Reshaping a minibinder for a primase/polymerase domain

An exposed leucine sat on a helix of the target, with other hydrophobic side chains beside it and charged residues around the edges. The target was the N-terminal domain of a bifunctional DNA primase/polymerase from Hyphomicrobiales, and the binder was a 71-residue miniprotein. All structures and binding outcomes here were predicted by a model, and none was measured in the lab.

Target sequence: MVDPKHIFGDFAPLYRTAGFWPRPVRLGSKACPIKKWNLPDPEWKLGELDDWLEQFGHCGIGLVLGSPFSDGTKLAAVDIDRDDYVRVTQALLRNPVCGRIGAKGIAYLVRLRGDGKYRALKVKGEGGAKIGEILCDNRFLVLPHSIHPDTNKPYRWVGRPLLEVDYRELPTIEA

Starting binder: MTKPDLINLFFILIKPPNPEDRREFDELKDRAKDASPEEKDELYRALIDVLERSGQPDQAEAVREALEALD

This is the structural model for those sequences.
Amino acid sequence: MVDPKHIFGDFAPLYRTAGFWPRPVRLGSKACPIKKWNLPDPEWKLGELDDWLEQFGHCGIGLVLGSPFSDGTKLAAVDIDRDDYVRVTQALLRNPVCGRIGAKGIAYLVRLRGDGKYRALKVKGEGGAKIGEILCDNRFLVLPHSIHPDTNKPYRWVGRPLLEVDYRELPTIEA
Amino acid sequence: MTKPDLINLFFILIKPPNPEDRREFDELKDRAKDASPEEKDELYRALIDVLERSGQPDQAEAVREALEALD
Repeated sequence: MVDPKHIFGDFAPLYRTAGFWPRPVRLGSKACPIKKWNLPDPEWKLGELDDWLEQFGHCGIGLVLGSPFSDGTKLAAVDIDRDDYVRVTQALLRNPVCGRIGAKGIAYLVRLRGDGKYRALKVKGEGGAKIGEILCDNRFLVLPHSIHPDTNKPYRWVGRPLLEVDYRELPTIEA
Repeated sequence: MTKPDLINLFFILIKPPNPEDRREFDELKDRAKDASPEEKDELYRALIDVLERSGQPDQAEAVREALEALD
């Protein structure tokens, strides 16, 4: 049973143990309250998580992306902001096992091989409109069951929750 | 969505893992840029064939199905 008042407190230790870089998400926003939040979690700083759990246990949760996997890839997201591009993206990524939705669109969790720098996804057929992003190094993704500030409803998993997925099941994209 | 937009999204998300196949991919993409509509369709099919030969048949099928859905 998910406690909506203790999301970060309940899930952050699980994500950290799995090798991810969890961060609190301030209530009513998509923002992390921690200075230099985008820096990786060094293994030797486990005590800082205890401090964050005490101070921010009531907050939502997100991940700093770019955390490494054993195969040399990194955790990344293909974040699509437009509902009309979700189905084609799902097909191109071969039906990803793990996605996260908030208000609209979807973010698919993927393995990225190569340079994790930010990339916008734009379509010329709509005047260069941005339909989404590829997020990795030093970028942030809000996760379930954080409350979305615009809908006041939880972000939700599509497919399987990330903690239940073996990373080798995530699709690989090349930088 | 248009076929060029689909193909652009495809190029961003799906790249052949080895350099030789990636070079062939890039050459076909460059040729398609200024091609006529009929030449573009042929070149898009050639790009899908590269994926199939490079060991990515599921991605090739996904692109093929998406292109057909736009017809």

That leucine, Leu92, initially met the binder's Leu9, Phe10, Leu13 and Ile14, on and just after helix 1. Each mutant was built on the running best and compared with it.

The first mutation, D58Q, replaced a helix 4 aspartate that rested against the target's Arg94. The mutant came out level in the prediction and was not kept. Gln58 only grazed the arginine, suggesting that this contact mattered little.

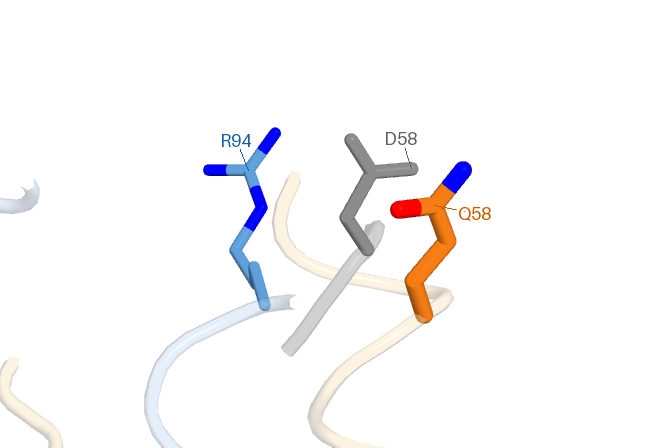
D58Q beside the target's Arg94, with the old side chain gray, the new one orange and the target residue blue. The close-ups each come from a single predicted structure, whose polar contacts are dashed; the description keeps to bonds found in a majority of the models.

I12F enlarged a helix 1 residue that lay against the target's Leu121. It came out ahead in the prediction and became the running best. Phe12 reached the target's Lys122 and Val123 as well, although the binder's Asp5 lost hydrogen bonds to the target backbone. The broad ring probably covered this surface more fully.

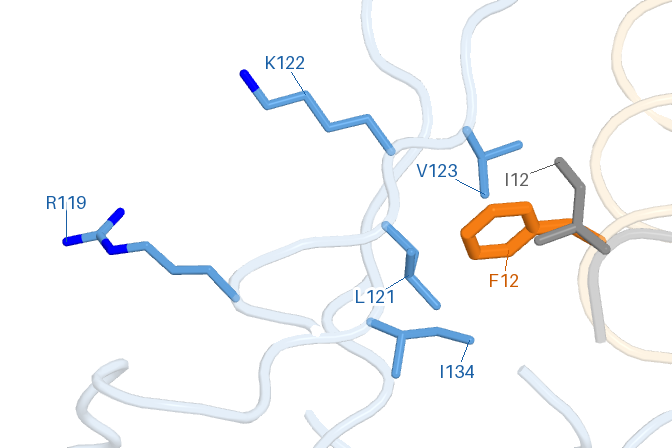
I12F with the target's Arg119, Leu121, Lys122, Val123 and Ile134.

D5T changed a loop aspartate that now touched the target's Tyr85, Gly125 and Ile131, hydrogen bonding to Tyr85 and the Glu126 backbone. The prediction put it far behind. Threonine kept most of these contacts but lost Ile131 and the hydrogen bond to Tyr85, which may explain the drop.

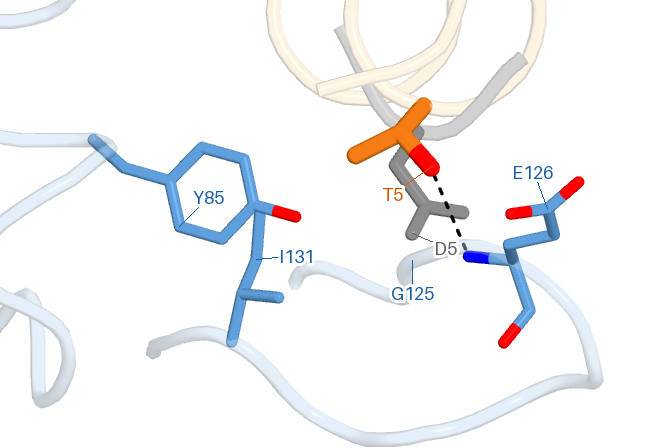
D5T with the target's Tyr85, Gly125, Glu126 and Ile131.

On helix 1, L13H replaced a leucine nestled against the target's Val78 and Leu92. This mutant came out far behind, and the model could not place it with confidence. A polar ring was probably a poor match for such a greasy spot.

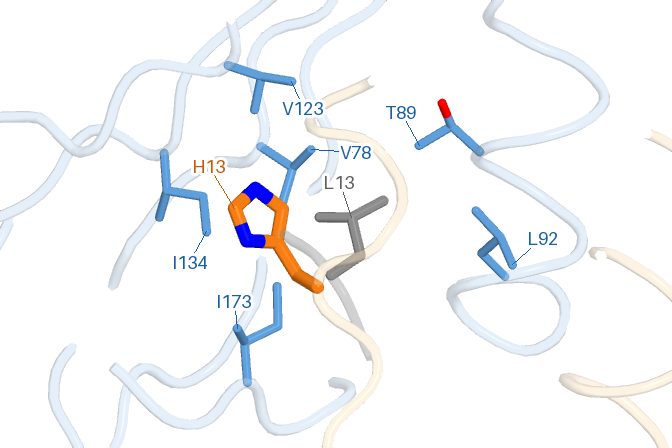
L13H overlaid on the earlier pose, with target residues including Val78 and Leu92.

L9E put a glutamate where leucine had touched the target's Leu92 and Val123. It trailed the running best by a wide margin. The binder shifted, Glu9 merely brushed the target's Arg119 and Lys122, and the binder's Leu13 left Leu92. The cost of burying a charge was the likely cause.

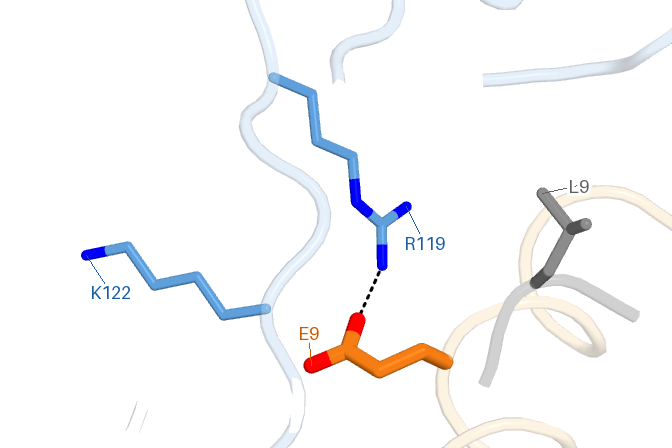
L9E near the target's Arg119 and Lys122, with the old binder overlaid on the new pose.

T2N altered a loop threonine in faint contact with the target's Tyr85. The mutant came out ahead and was carried forward. Asn2 had no lasting contact, but the binder settled differently, bringing its Asp5 to the target's Lys124 and its Pro16 to the target's Glu174. The benefit seemed indirect.

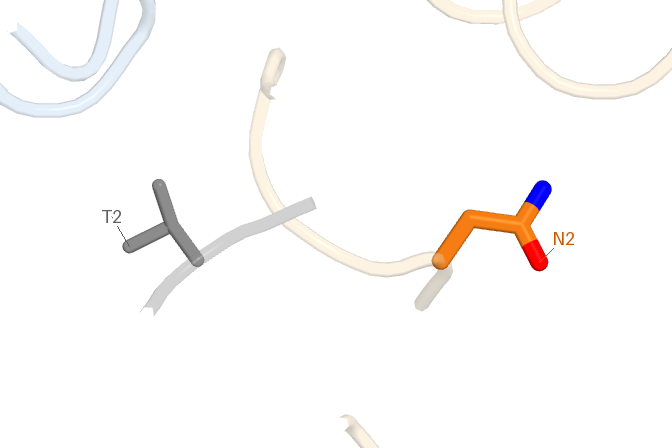
T2N, with the old binder overlaid on the new pose.

In Q59V, valine replaced a helix 4 glutamine that skimmed the target's Arg94. It fell far behind in the prediction. Val59 leaned more firmly on Arg94, but the binder moved and lost contacts at the target's Val88, Val123 and Lys124, perhaps outweighing the local gain.

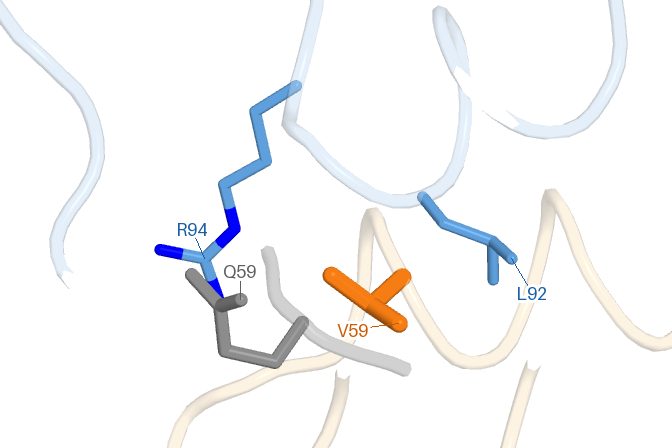
Q59V with the target's Leu92 and Arg94.

N8E changed a helix 1 asparagine that by then had no consistent partner on the target. This one came out behind. Glu8 reached the target's Leu121, while the binder shifted and its Leu6 left the target's Tyr85 and Val123. That rearrangement may have been a poor trade.

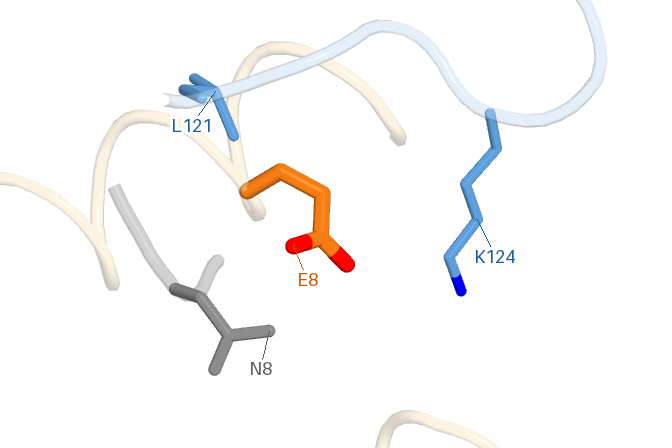
N8E with the target's Leu121 and Lys124.

A66G removed a helix 4 methyl group that touched the target's Leu92. The prediction was roughly a tie, so the running best stood. Gly66 lost the contact, but in a shifted pose the binder's Met1 and Asp5 found others that may have compensated.

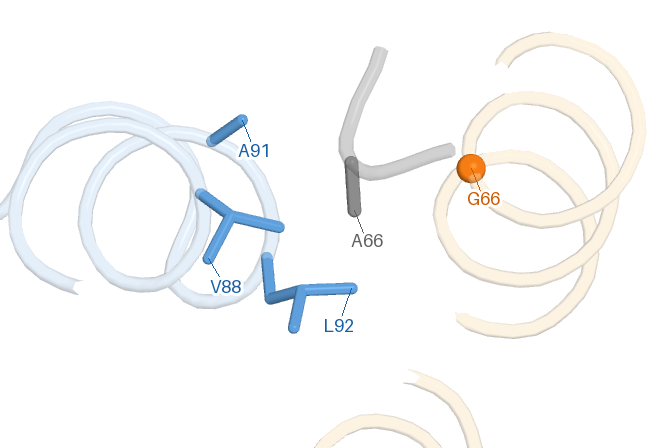
A66G with the target's Val88, Ala91 and Leu92.

F10R swapped arginine for the helix 1 ring covering the target's Val88 and Leu92. It came out a long way behind. The binder repositioned, leaving Arg10 just within reach of the target's Glu174 and Ala175. The hydrophobic patch probably could not accommodate a charge.

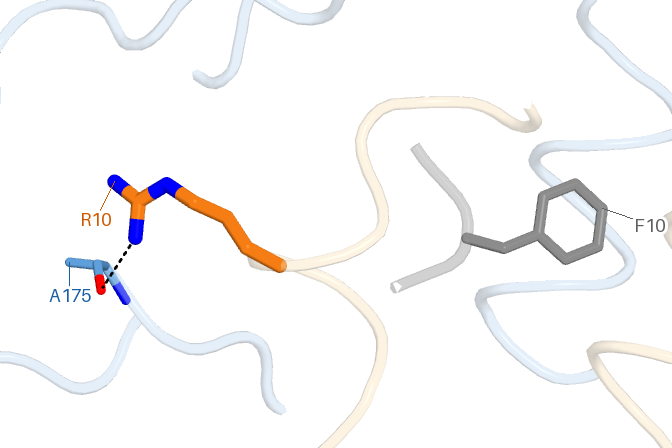
F10R near the target's Ala175, with the old binder overlaid on the new pose.

E39K reversed a charge on helix 3, at a position without stable target contact. The prediction placed it ahead, making it the running best. Lys39 also stayed clear of the target, while the binder's Lys15 replaced Pro16 against the target's Glu174 and hydrogen bonded to the Ala175 backbone. The contacts did not reveal how the mutation brought this about.

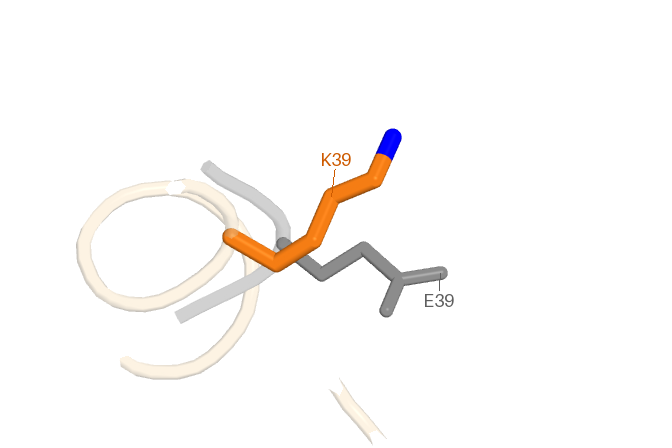
E39K on the binder.

A62Y put tyrosine in place of a helix 4 alanine lying against the target's Arg94. It finished far behind, with no reliable placement on the target. There may have been too little room for the ring.

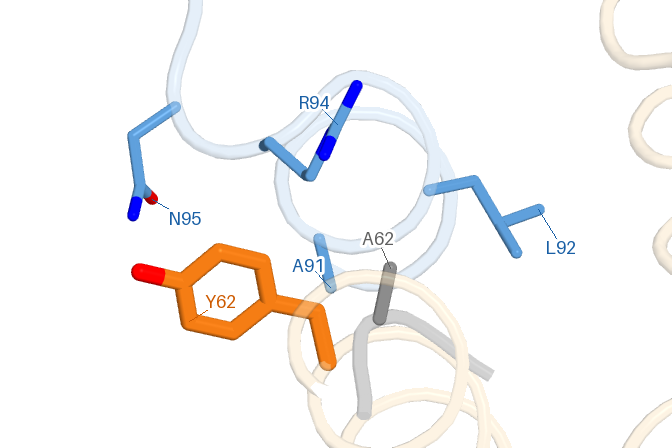
A62Y overlaid on the earlier pose, with the target's Ala91, Leu92, Arg94 and Asn95.

A35G trimmed a loop alanine that lightly touched the target's Lys124. The mutant came out far behind. Gly35 held no contact, and the binder's Phe10, Ala62 and Ala66 parted from the target's Val88, Arg94 and Leu92, respectively. A looser loop might have unsettled the fold, though the contacts left the cause unclear.

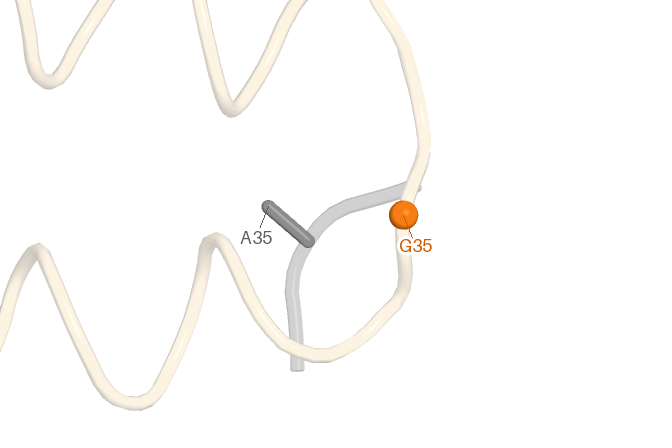
A35G, with the old binder overlaid on the new pose.

Near the binder's C-terminus, L70F enlarged a leucine resting on the target's Val88. In the prediction it landed far behind. Phe70 kept Val88 and added the target's Tyr85, but the binder's Leu6 lost that tyrosine and its Lys15 lost contacts too. The ring may have competed with Leu6 for space.

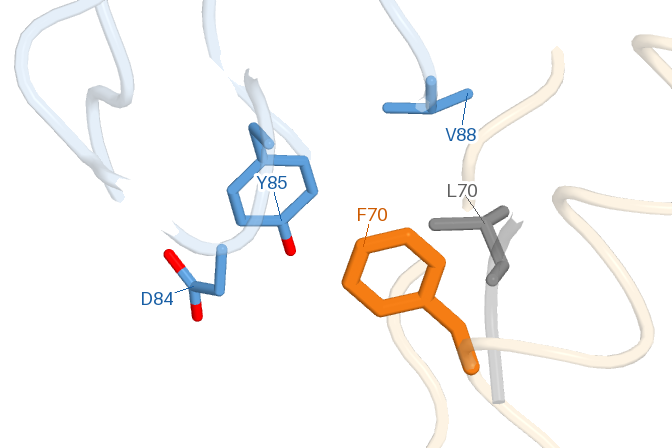
L70F with the target's Asp84, Tyr85 and Val88.

N8D changed the binder's Asn8, which now grazed the target's Lys124. It came out far behind, and its position on the target was uncertain. Since glutamate had also trailed, negative charge seemed unwelcome here despite the nearby lysine.

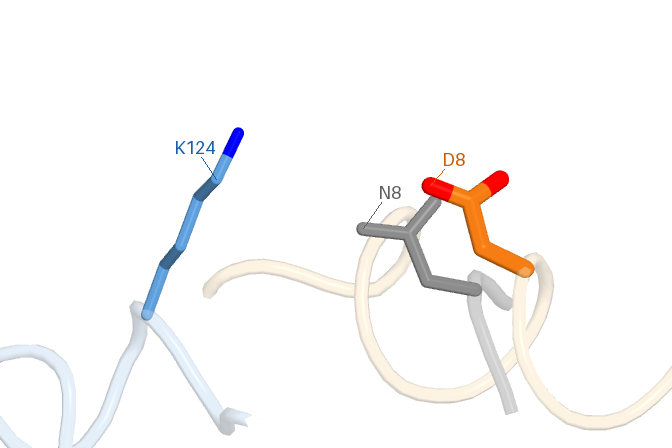
N8D with the target's Lys124.

V63W introduced tryptophan at a helix 4 valine in marginal contact with the target's Leu92. The prediction left it far behind. Trp63 found no steady partner, and the binder's Leu9 and Phe10 lost the target's Leu121 and Val88, respectively. Its bulk probably disturbed the seating of helix 1.

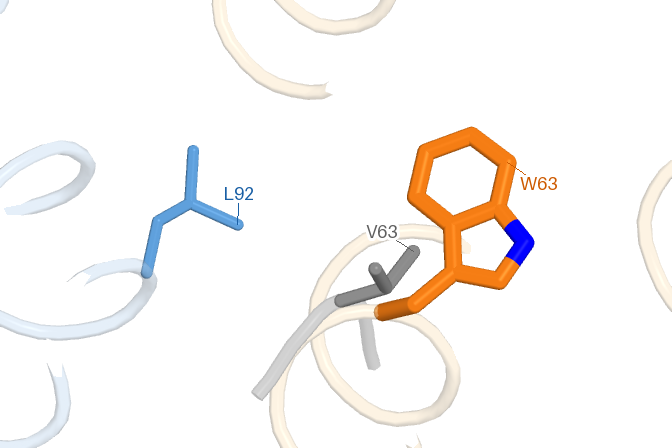
V63W with the target's Leu92.

F10V shrank the binder side chain spanning the target's Val88 and Leu92. The mutant came out behind. In a shifted pose, Val10 retained only Leu92. Together with F10R, this suggested that the position needed reach as well as hydrophobicity.

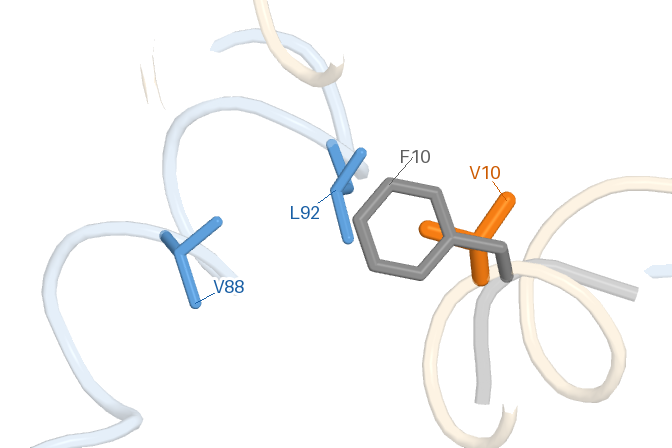
F10V with the target's Val88 and Leu92.

The best design overall combined T2N, I12F and E39K. It came out far ahead of the start in the prediction, with a confidently modelled interface.

Final binder: MNKPDLINLFFFLIKPPNPEDRREFDELKDRAKDASPEKKDELYRALIDVLERSGQPDQAEAVREALEALD

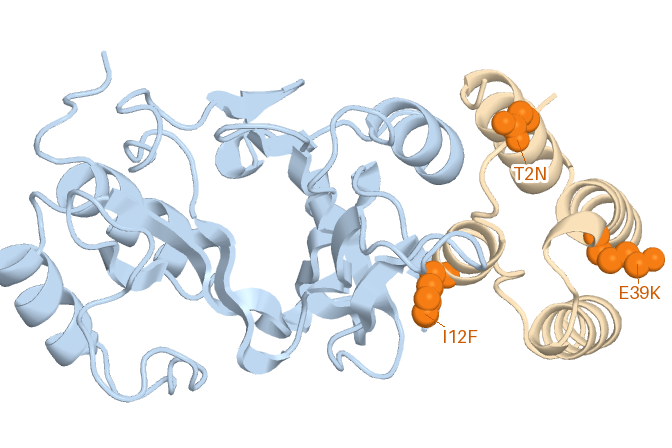
The final complex, with the target pale blue, the binder pale orange and the side chains changed by T2N, I12F and E39K as orange spheres.

For this target, the predictions favored a hydrophobic face on helix 1. The binder's Leu9, Phe10 and Leu13 gathered around the target's Leu92, with a large ring at position 10 extending to Val88. Another ring at position 12 finished against the target's Arg119, Leu121 and Ile134. At the edges of the binder's interface, aspartate was preferred to threonine at position 5, neutral asparagine to either acid at 8, and glutamine to valine at 59. Asn2 and Lys39 were favored without steady contacts of their own.

The predictions argued against polar or charged side chains at binder positions 9, 10 and 13, aromatic bulk at 62, 63 and 70, and glycine at 35. They also cautioned against judging a side chain by its own contacts, since Val59, Glu8 and Phe70 each touched more of the target while their mutants lost contacts elsewhere and came out behind.